The binder covers a patch of a bacterial DUF1904 domain-containing protein formed by two helical stretches and the loop that follows the second. The patch mixes hydrophobic side chains and exposed backbone with several acidic residues and an arginine.

Target sequence: MPFIRFKGFESDFLHGISPVISEEFARLAEVAPEKVKLESLQVEAITNSPLSVEIYMFARDQEKHDAIASMIHHILAERGFPHTHIFFVLLSPSLYYKEGLPLQSISSSSGR

Starting antibody Fv: VH: QITLKESGPTLVKPTQTLTLTCTVSGFSLTNQVDHWIRQPPGKALEWLGVIFYNGIKKYNAAFMSRLTITKDNSKNQVVLTMNNMDPVDTATYYCARDSSSTFYFDYWGQGTLVTVSS VL: DIQMTQSPSSLSASVGDRVTITCKASQDVYNFLAWYQQKPGKAPKLLIYDASKRHTGVPDRFSGSGYGTDFTFTISSLQPEDIATYFCQQSFSPPLTFGQGTKLEIK

The predicted pose of the binder on its target:
Amino acid sequence: MPFIRFKGFESDFLHGISPVISEEFARLAEVAPEKVKLESLQVEAITNSPLSVEIYMFARDQEKHDAIASMIHHILAERGFPHTHIFFVLLSPSLYYKEGLPLQSISSSSGR
Amino acid sequence: QITLKESGPTLVKPTQTLTLTCTVSGFSLTNQVDHWIRQPPGKALEWLGVIFYNGIKKYNAAFMSRLTITKDNSKNQVVLTMNNMDPVDTATYYCARDSSSTFYFDYWGQGTLVTVSS
Amino acid sequence: DIQMTQSPSSLSASVGDRVTITCKASQDVYNFLAWYQQKPGKAPKLLIYDASKRHTGVPDRFSGSGYGTDFTFTISSLQPEDIATYFCQQSFSPPLTFGQGTKLEIK
Repeated sequence: MPFIRFKGFESDFLHGISPVISEEFARLAEVAPEKVKLESLQVEAITNSPLSVEIYMFARDQEKHDAIASMIHHILAERGFPHTHIFFVLLSPSLYYKEGLPLQSISSSSGR
Repeated sequence: QITLKESGPTLVKPTQTLTLTCTVSGFSLTNQVDHWIRQPPGKALEWLGVIFYNGIKKYNAAFMSRLTITKDNSKNQVVLTMNNMDPVDTATYYCARDSSSTFYFDYWGQGTLVTVSS
Repeated sequence: DIQMTQSPSSLSASVGDRVTITCKASQDVYNFLAWYQQKPGKAPKLLIYDASKRHTGVPDRFSGSGYGTDFTFTISSLQPEDIATYFCQQSFSPPLTFGQGTKLEIK
């Protein structure tokens, strides 16, 4: 499920770091690597718009969110982007749809 | 046509400061990244440092106490300054382009040999 | 610092031979590995980036493979113009580091 959207970065740069981001994100978030989706967003900065990374995922504990943000920050900072803003957009499985149906079984029990 | 060219003195005495200028053409330093790399005669390449398009710098820790990299975007120039030169610093000095901070070098200058001796 | 160990240090082969050079990183560099060709008195020329991708204009006989710590560079059919020294470089983390090189000669 996770979508990681890099805003304002060059495509070649993102292609270059995508293997390490995908592999480390999958490990830290405990998801299959093929479910990690990296995307590039072009933005027009209107006012003081920093580079940013939006992370769409189902919630984890804070320790995992912190580890993921720290991993992404470190990779970006080493390559000249230490001021990137990173934030999570947390989704509910009952509001995530595939083929018109919600993923309501992701919590693994009727009665939940 | 993308080119990089190193210029500066080819002979420096021990303890003197080396200043080399990399002049670039065919691309803009406002969106491309420039590195300095040297090669002592018969030895492996040594990375010295980088200046990113936003002006942030990183230096190899082995040289950082005496190394400065600066740039002037309007002149298409990147400048390497290295203090307290020693005969072991004799090398060919290259500037090289790193497209979009990928850390691999698709275009190199021809290099300039700097000899450090009395 | 990430150490890059390259082997062999020198290699002699005939035109048409398959040539293989290896590079080992002291820690995981994922696919962040480049290969360069350097002829005497010239700057290095990028051949391979991201372990396996050929740079624009590089002939098909040059290829790379590997992930993590162990990498291989191959010339499928050696040509006379391929006489050079070949270097690997990790592009993962500063300080960027290079292999010692492999000097390739034609028999």

All structures and binding outcomes here are computed, not measured. Binder residues are marked HC (heavy chain) or LC (light chain), and unmarked residues belong to the target. Numbering is sequential along each chain and follows no antibody scheme. Each variant is built on the best design so far, the incumbent, which is initially the starting Fv.

The first variant changes HC Phe52 to Ile in CDR-H2, where the phenyl ring rests on Arg79 and Gly80. Modeling suggests that the edit greatly loosens binding relative to the incumbent. No reliable pose emerges. Glycine leaves its backbone open to a flat ring, and branched isoleucine is probably a poor substitute there.

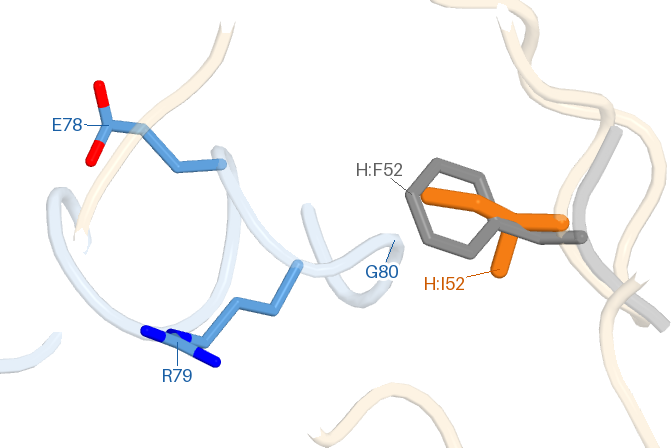
HC Phe52 to Ile beside Glu78, Arg79 and Gly80, with the old side chain gray, the new one orange and target residues blue. Throughout, dashed lines are the polar contacts of just the one model drawn; the text counts only contacts that most of the models share.

The next variant combines HC Ser101 to Phe, HC Thr102 to Trp and LC Ser91 to Tyr. Both serines hydrogen-bond with Arg79, which the threonine grazes, and HC Ser101 also touches Phe13. Its predicted binding falls far below the incumbent's. The model finds no dependable placement, perhaps because three added aromatics overcrowd the space around Arg79.

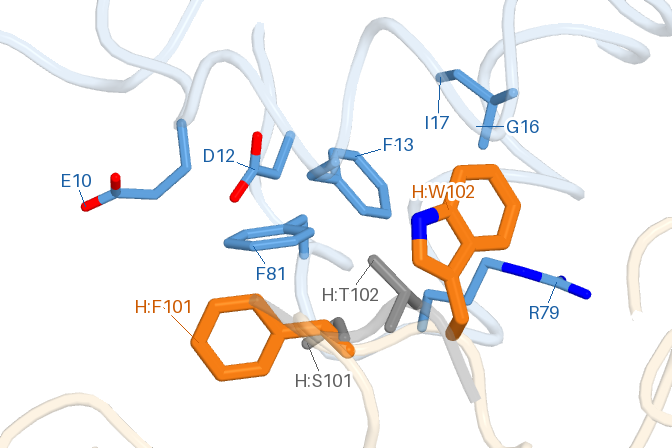
HC Ser101 to Phe and HC Thr102 to Trp near Phe13, Gly16 and Arg79.

HC Asn54 to Gln lengthens a CDR-H2 amide that hydrogen-bonds to the Gly80 backbone. Set against the incumbent, this edit is predicted to bind better, and it is carried forward. Glutamine makes the same bond, so the contacts do not explain the gain, though the extra reach may ease the geometry.

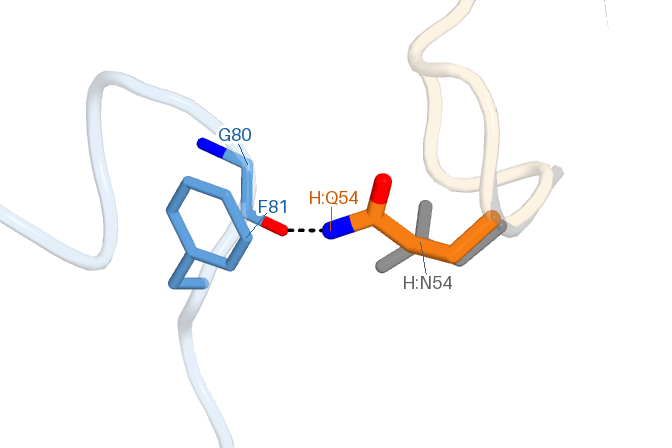
HC Asn54 to Gln beside Gly80 and Phe81.

Four edits come together: HC Gln54 to Tyr, HC Lys58 to Arg, HC Thr102 to Ser and LC Phe32 to Asp. The old HC residues respectively bond to Gly80, lie against Glu78 and brush Arg79, while the LC ring covers Gly16, Val20 and Arg79. Modeling indicates much looser binding than the incumbent's. With no trustworthy pose the cause is uncertain, but putting a carboxylate against hydrophobic Val20 is plausibly costly.

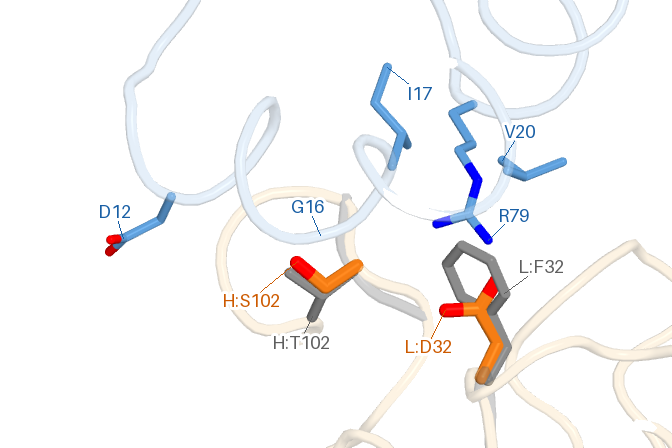
LC Phe32 to Asp and HC Thr102 to Ser near Gly16, Val20 and Arg79.

Another variant changes HC Phe52 to Trp, HC Ser100 to Gly and LC Phe32 to Tyr. Both old rings contact Arg79, and the serine skims Asp12 and Phe13. Its computed binding trails the incumbent's by a wide margin. The complex is too uncertain to read, though the larger side chains may fit poorly and glycine may slacken CDR-H3.

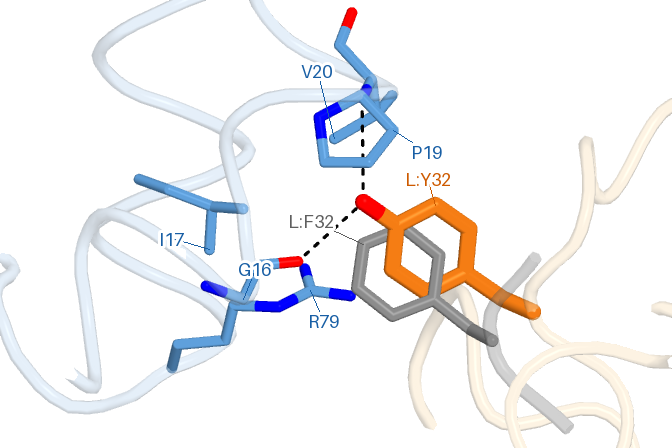
LC Phe32 to Tyr near Gly16, Pro19, Val20 and Arg79.

HC Phe52 to Ser, HC Thr102 to Glu and LC Ser93 to Tyr replace the ring over Arg79 and Gly80, a faint Arg79 contact and a hydrogen-bond partner of Glu78. Against the incumbent, the set is predicted to fare far worse. No convincing pose results. Losing the ring could be enough, as the isoleucine variant suggests.

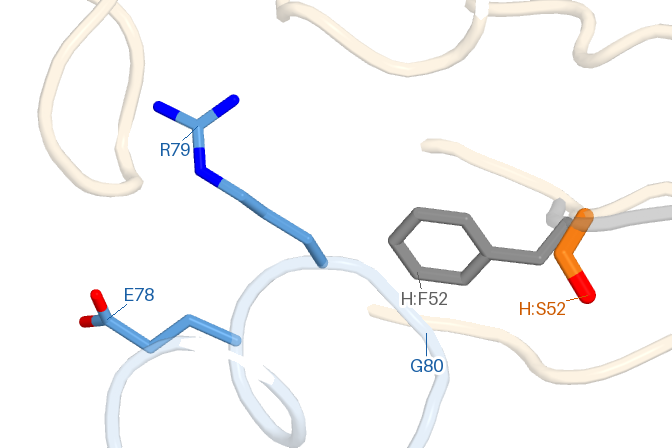
HC Phe52 to Ser beside Glu78, Arg79 and Gly80.

Next come HC Ser100 to Tyr, LC Ser91 to Arg and LC Ser93 to Leu. These serines respectively graze Asp12 and Phe13, bond to Arg79 through the binder's backbone, and bond to Glu78. The modeled complex points to much weaker binding than the incumbent's. The tyrosine reaches Glu10 and HC Lys58 gains a salt bridge to Glu78, but the leucine loses the hydrogen bond. The new arginine keeps the backbone bond while bringing positive charge close to Arg79, a likely source of repulsion.

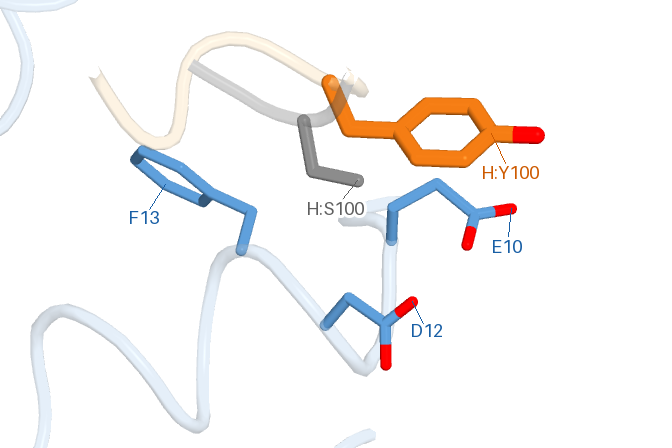
HC Ser100 to Tyr near Glu10, Asp12 and Phe13.

The following variant carries HC Phe52 to Tyr, HC Thr102 to Gly, LC Phe92 to Met and LC Ser93 to Met. The first three sites border Arg79, LC Phe92 also meets Val20, and the serine bonds to Glu78. Its binding is predicted to underperform the incumbent's badly. The tyrosine keeps its packing and adds a bond to the Glu78 backbone. However, LC Met92 misses Val20, LC Met93 has no lasting contact and LC Phe32 leaves Arg79, losses that may outweigh the addition.

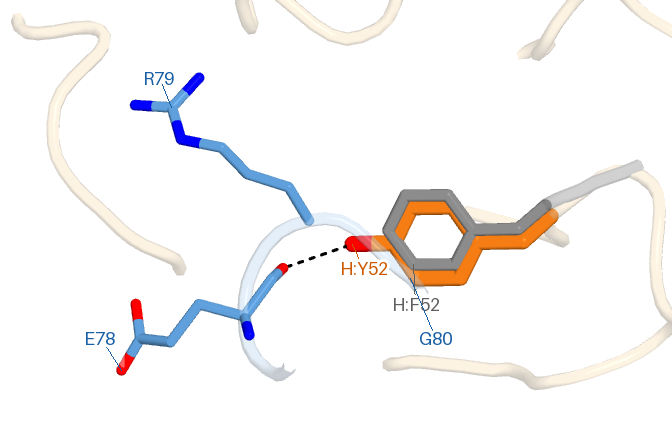
HC Phe52 to Tyr beside Glu78, Arg79 and Gly80.

HC Thr102 to Leu and HC Phe103 to Arg, both next to Arg79, accompany LC Tyr30 to Met and LC Pro94 to Glu. The tyrosine lies across Val20, Glu23 and Glu24, bonding to the last, and the proline touches Glu78. The set's computed standing is far below the incumbent's. The leucine reaches Phe13 and Gly16, and the arginine forms a salt bridge with Glu78. Yet the new glutamate also sits near Glu78, methionine loses the Glu24 bond, and HC Ser101 stops bonding to Arg79. Repulsion and lost bonds probably both contribute.

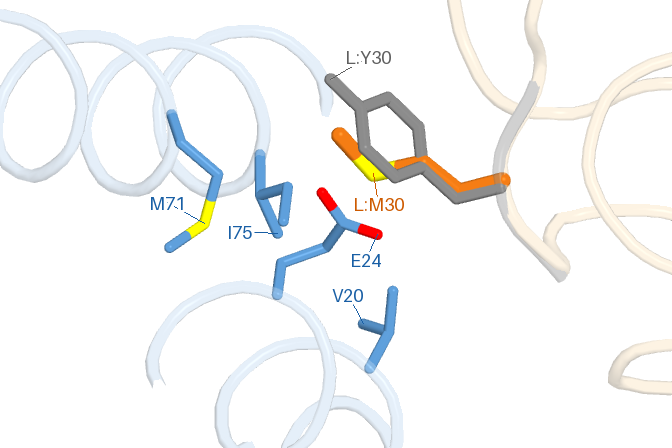
LC Tyr30 to Met near Val20, Glu24, Met71 and Ile75.

A heavy-chain variant changes HC Phe52 to Leu, HC Ile56 to Glu, HC Lys58 to Ile and HC Ser101 to Val. Between them, the old residues cover Phe13, Glu78, Arg79, Gly80 and Pro82. Modeling suggests that binding loosens sharply from the incumbent's. No pose is credible, but removing the ring and placing a charge against nonpolar Pro82 are both plausible liabilities.

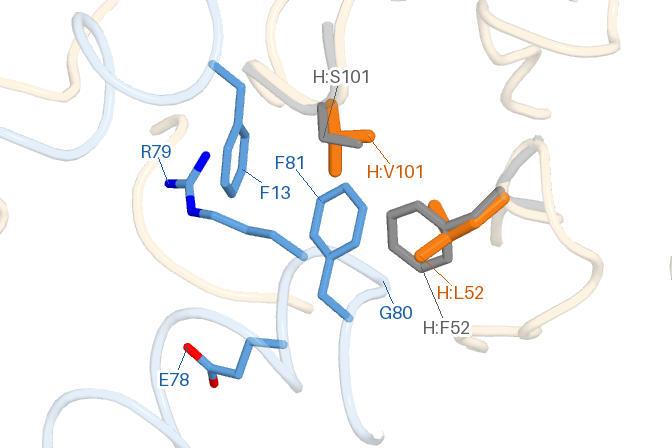
HC Phe52 to Leu and HC Ser101 to Val near Phe13, Arg79 and Gly80.

HC Phe52 to Trp, HC Tyr53 to His, HC Lys58 to Arg and LC Asn31 to His alter three residues lying along Glu78 through Phe81 and one that brushes Pro19. This variant's predicted binding falls short of the incumbent's. The tryptophan retains the packing and bonds to the Arg79 backbone, the arginine pairs with Glu78, and LC His31 bonds to the Gly16 backbone. HC His53 slips off Phe81. With so many gains, the contacts do not readily explain the decline.

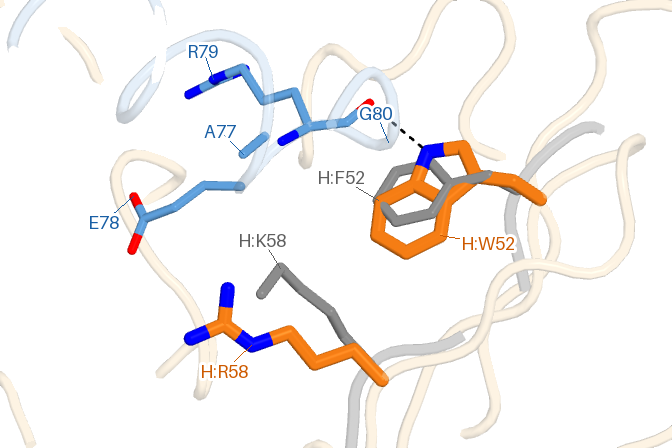
HC Phe52 to Trp and HC Lys58 to Arg beside Glu78, Arg79 and Gly80.

The next edits are HC Phe52 to His, HC Gln54 to Met and HC Ser100 to Val. They replace the ring on Arg79 and Gly80, the amide bonded to Gly80, and a light contact with Asp12 and Phe13. Compared with the incumbent, the set is expected to bind far less well. The model cannot place it with confidence, possibly in part because a smaller, more polar ring covers Gly80 poorly.

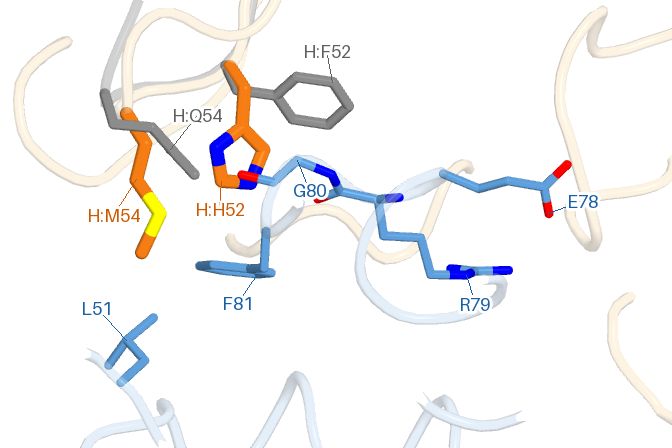
HC Phe52 to His and HC Gln54 to Met near Arg79, Gly80 and Phe81.

Another variant combines HC Tyr53 to His, HC Thr102 to Asn and HC Tyr104 to Lys. The first residue rests on Phe81, the second grazes Arg79, and the third has no persistent target contact. The modeled complex suggests tighter binding than the incumbent's, and all three edits are carried forward. Histidine holds Phe81, lysine stays off the target, and asparagine settles against Phe13 and Gly16, bonding to the Phe13 backbone. That foothold may offset the loss of the Arg79 bonds from HC Ser101 and the Arg79 packing from LC Phe32, though this variant cannot apportion credit.

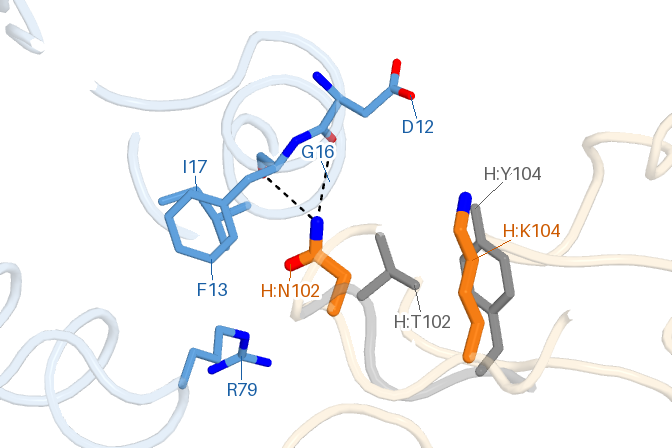
HC Thr102 to Asn and HC Tyr104 to Lys, shown with Phe13, Gly16 and Arg79.

HC Gln54 to Gly, HC Ser101 to Thr, HC Asn102 to Val and LC Tyr30 to Phe follow. The glutamine now only skims Gly80 and Phe81, the serine touches Phe13, and the asparagine and tyrosine bond to Phe13 and Glu24 respectively. The variant's computed binding underperforms the incumbent's. Valine and phenylalanine preserve the packing but lose those bonds, suggesting that the polar groups matter. Contact also fades at the other two sites, and LC Ser91 loses its Arg79 bond.

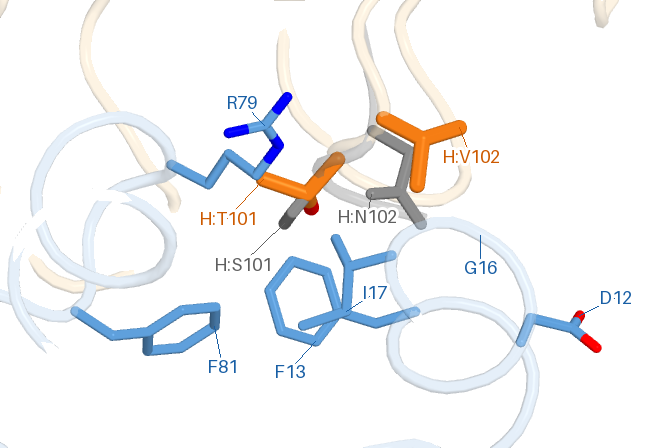
HC Ser101 to Thr and HC Asn102 to Val near Phe13, Gly16 and Arg79.

The next set is HC Lys57 to Ile, HC Phe103 to Leu, LC Ser91 to Ala and LC Phe92 to Leu. The lysine has no stable contact, the HC ring meets Glu78 and Arg79, and both LC residues bond to Arg79 through their backbones. Against the incumbent, the set is predicted to bind better, and all four edits are kept. The backbone bonds survive, HC Leu103 touches Arg79, and HC Ile57 stays clear of the target. LC Phe32 regains Arg79 and LC Ser93 leans on Glu78, while some packing on Pro19 and Glu23 disappears. Smaller side chains may let the loops close around Arg79.

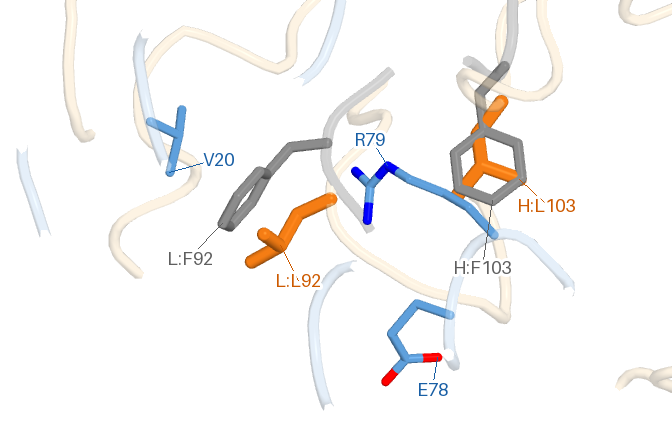
HC Phe103 to Leu and LC Phe92 to Leu near Val20, Glu78 and Arg79.

LC Phe32 to Tyr, on its own, adds a hydroxyl to the CDR-L1 ring that spans Val20 and Arg79. The modeled complex indicates looser binding than the incumbent's. Tyrosine bonds to the backbone of Gly16, Ile17 and Val20 but leaves Arg79, and LC Ser93 no longer rests on Glu78. The new bonds may not repay the cost of stripping water from the hydroxyl and shifting the ring.

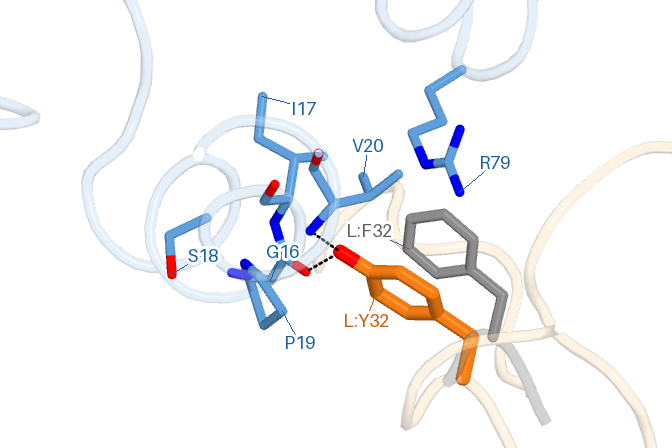
LC Phe32 to Tyr beside Gly16, Ile17, Val20 and Arg79.

LC Phe32 to Tyr is then joined by HC Gln54 to Asn, HC Ser101 to Gly and HC Asn102 to Gln. Besides the ring on Val20 and Arg79, these edits alter faint contacts with Leu51, Gly80 and Phe81 and two residues on Phe13. This variant's predicted binding lies far below the incumbent's. The tyrosine behaves as it does alone, HC Asn54 bonds to Gly80, HC Gln102 retains the asparagine's contacts, and HC Gly101 scarcely reaches Phe13. The steeper drop implies an added cost from the HC edits, perhaps a more flexible CDR-H3.

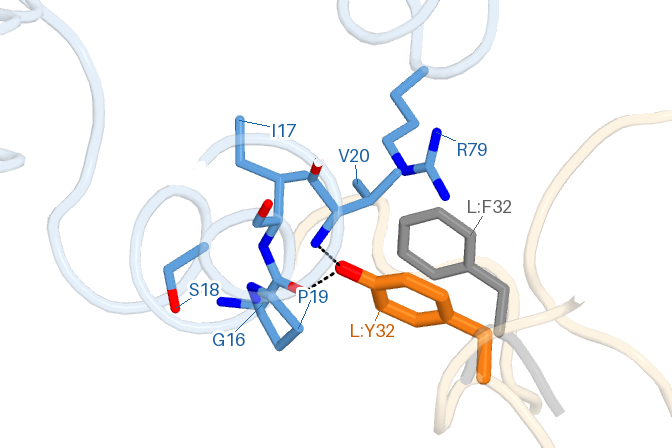
LC Phe32 to Tyr near Gly16, Pro19, Val20 and Arg79.

HC Asn102 to Tyr replaces the CDR-H3 amide that sits on Phe13 and Gly16 and bonds to the Phe13 backbone. Set against the incumbent, the edit is predicted to bind far worse. Tyrosine still touches Phe13 but loses both the bond and Gly16, probably because it is too long and rigid for the site.

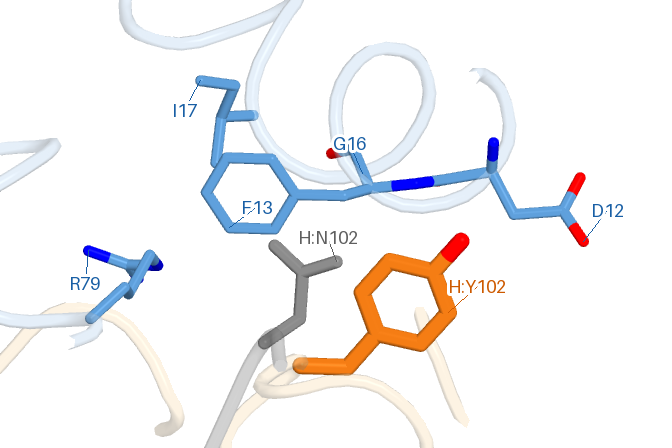
HC Asn102 to Tyr near Phe13, Gly16 and Arg79.

The incumbent is thus the best design overall, with predicted binding far better than the starting Fv's. It carries HC Tyr53 to His, HC Asn54 to Gln, HC Lys57 to Ile, HC Thr102 to Asn, HC Phe103 to Leu, HC Tyr104 to Lys, LC Ser91 to Ala and LC Phe92 to Leu, and its interface is modeled with confidence.

Final sequence: VH: QITLKESGPTLVKPTQTLTLTCTVSGFSLTNQVDHWIRQPPGKALEWLGVIFHQGIIKYNAAFMSRLTITKDNSKNQVVLTMNNMDPVDTATYYCARDSSSNLKFDYWGQGTLVTVSS VL: DIQMTQSPSSLSASVGDRVTITCKASQDVYNFLAWYQQKPGKAPKLLIYDASKRHTGVPDRFSGSGYGTDFTFTISSLQPEDIATYFCQQALSPPLTFGQGTKLEIK

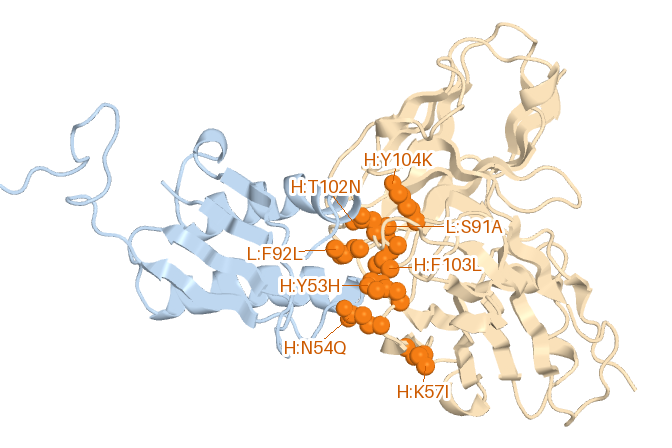
The whole final complex, with the target pale blue, the binder pale orange and side chains that differ from the start as orange spheres.

The predictions favor a binder that surrounds Arg79 with nonpolar side chains and backbone hydrogen bonds. That means plain phenyl rings at HC Phe52 and LC Phe32, since every variant that changes either loses ground. Moderate bulk suits HC Leu103, while LC Ala91 and LC Leu92 bond through their backbones and appear to need no aromatic ring.

Around that center, the predictions favor small HC Ser101 against Phe13, a short amide at HC Asn102 for the Phe13 backbone, and the hydroxyls of LC Tyr30 and framework LC Tyr67 for Glu24 and Glu23 respectively. HC His53 and HC Ile56 cover Phe81 and Pro82, and HC Lys58, LC Ser93 and LC Pro94 flank Glu78. HC Gln54 is preferred to asparagine in the one direct comparison, despite its faint final contact.

The models argue against large aromatics in place of HC Asn102 and, less conclusively, against like charges beside Arg79 or Glu78. They also caution against trading existing packing for extra hydrogen bonds or salt bridges, which repeatedly appear in variants predicted to bind worse.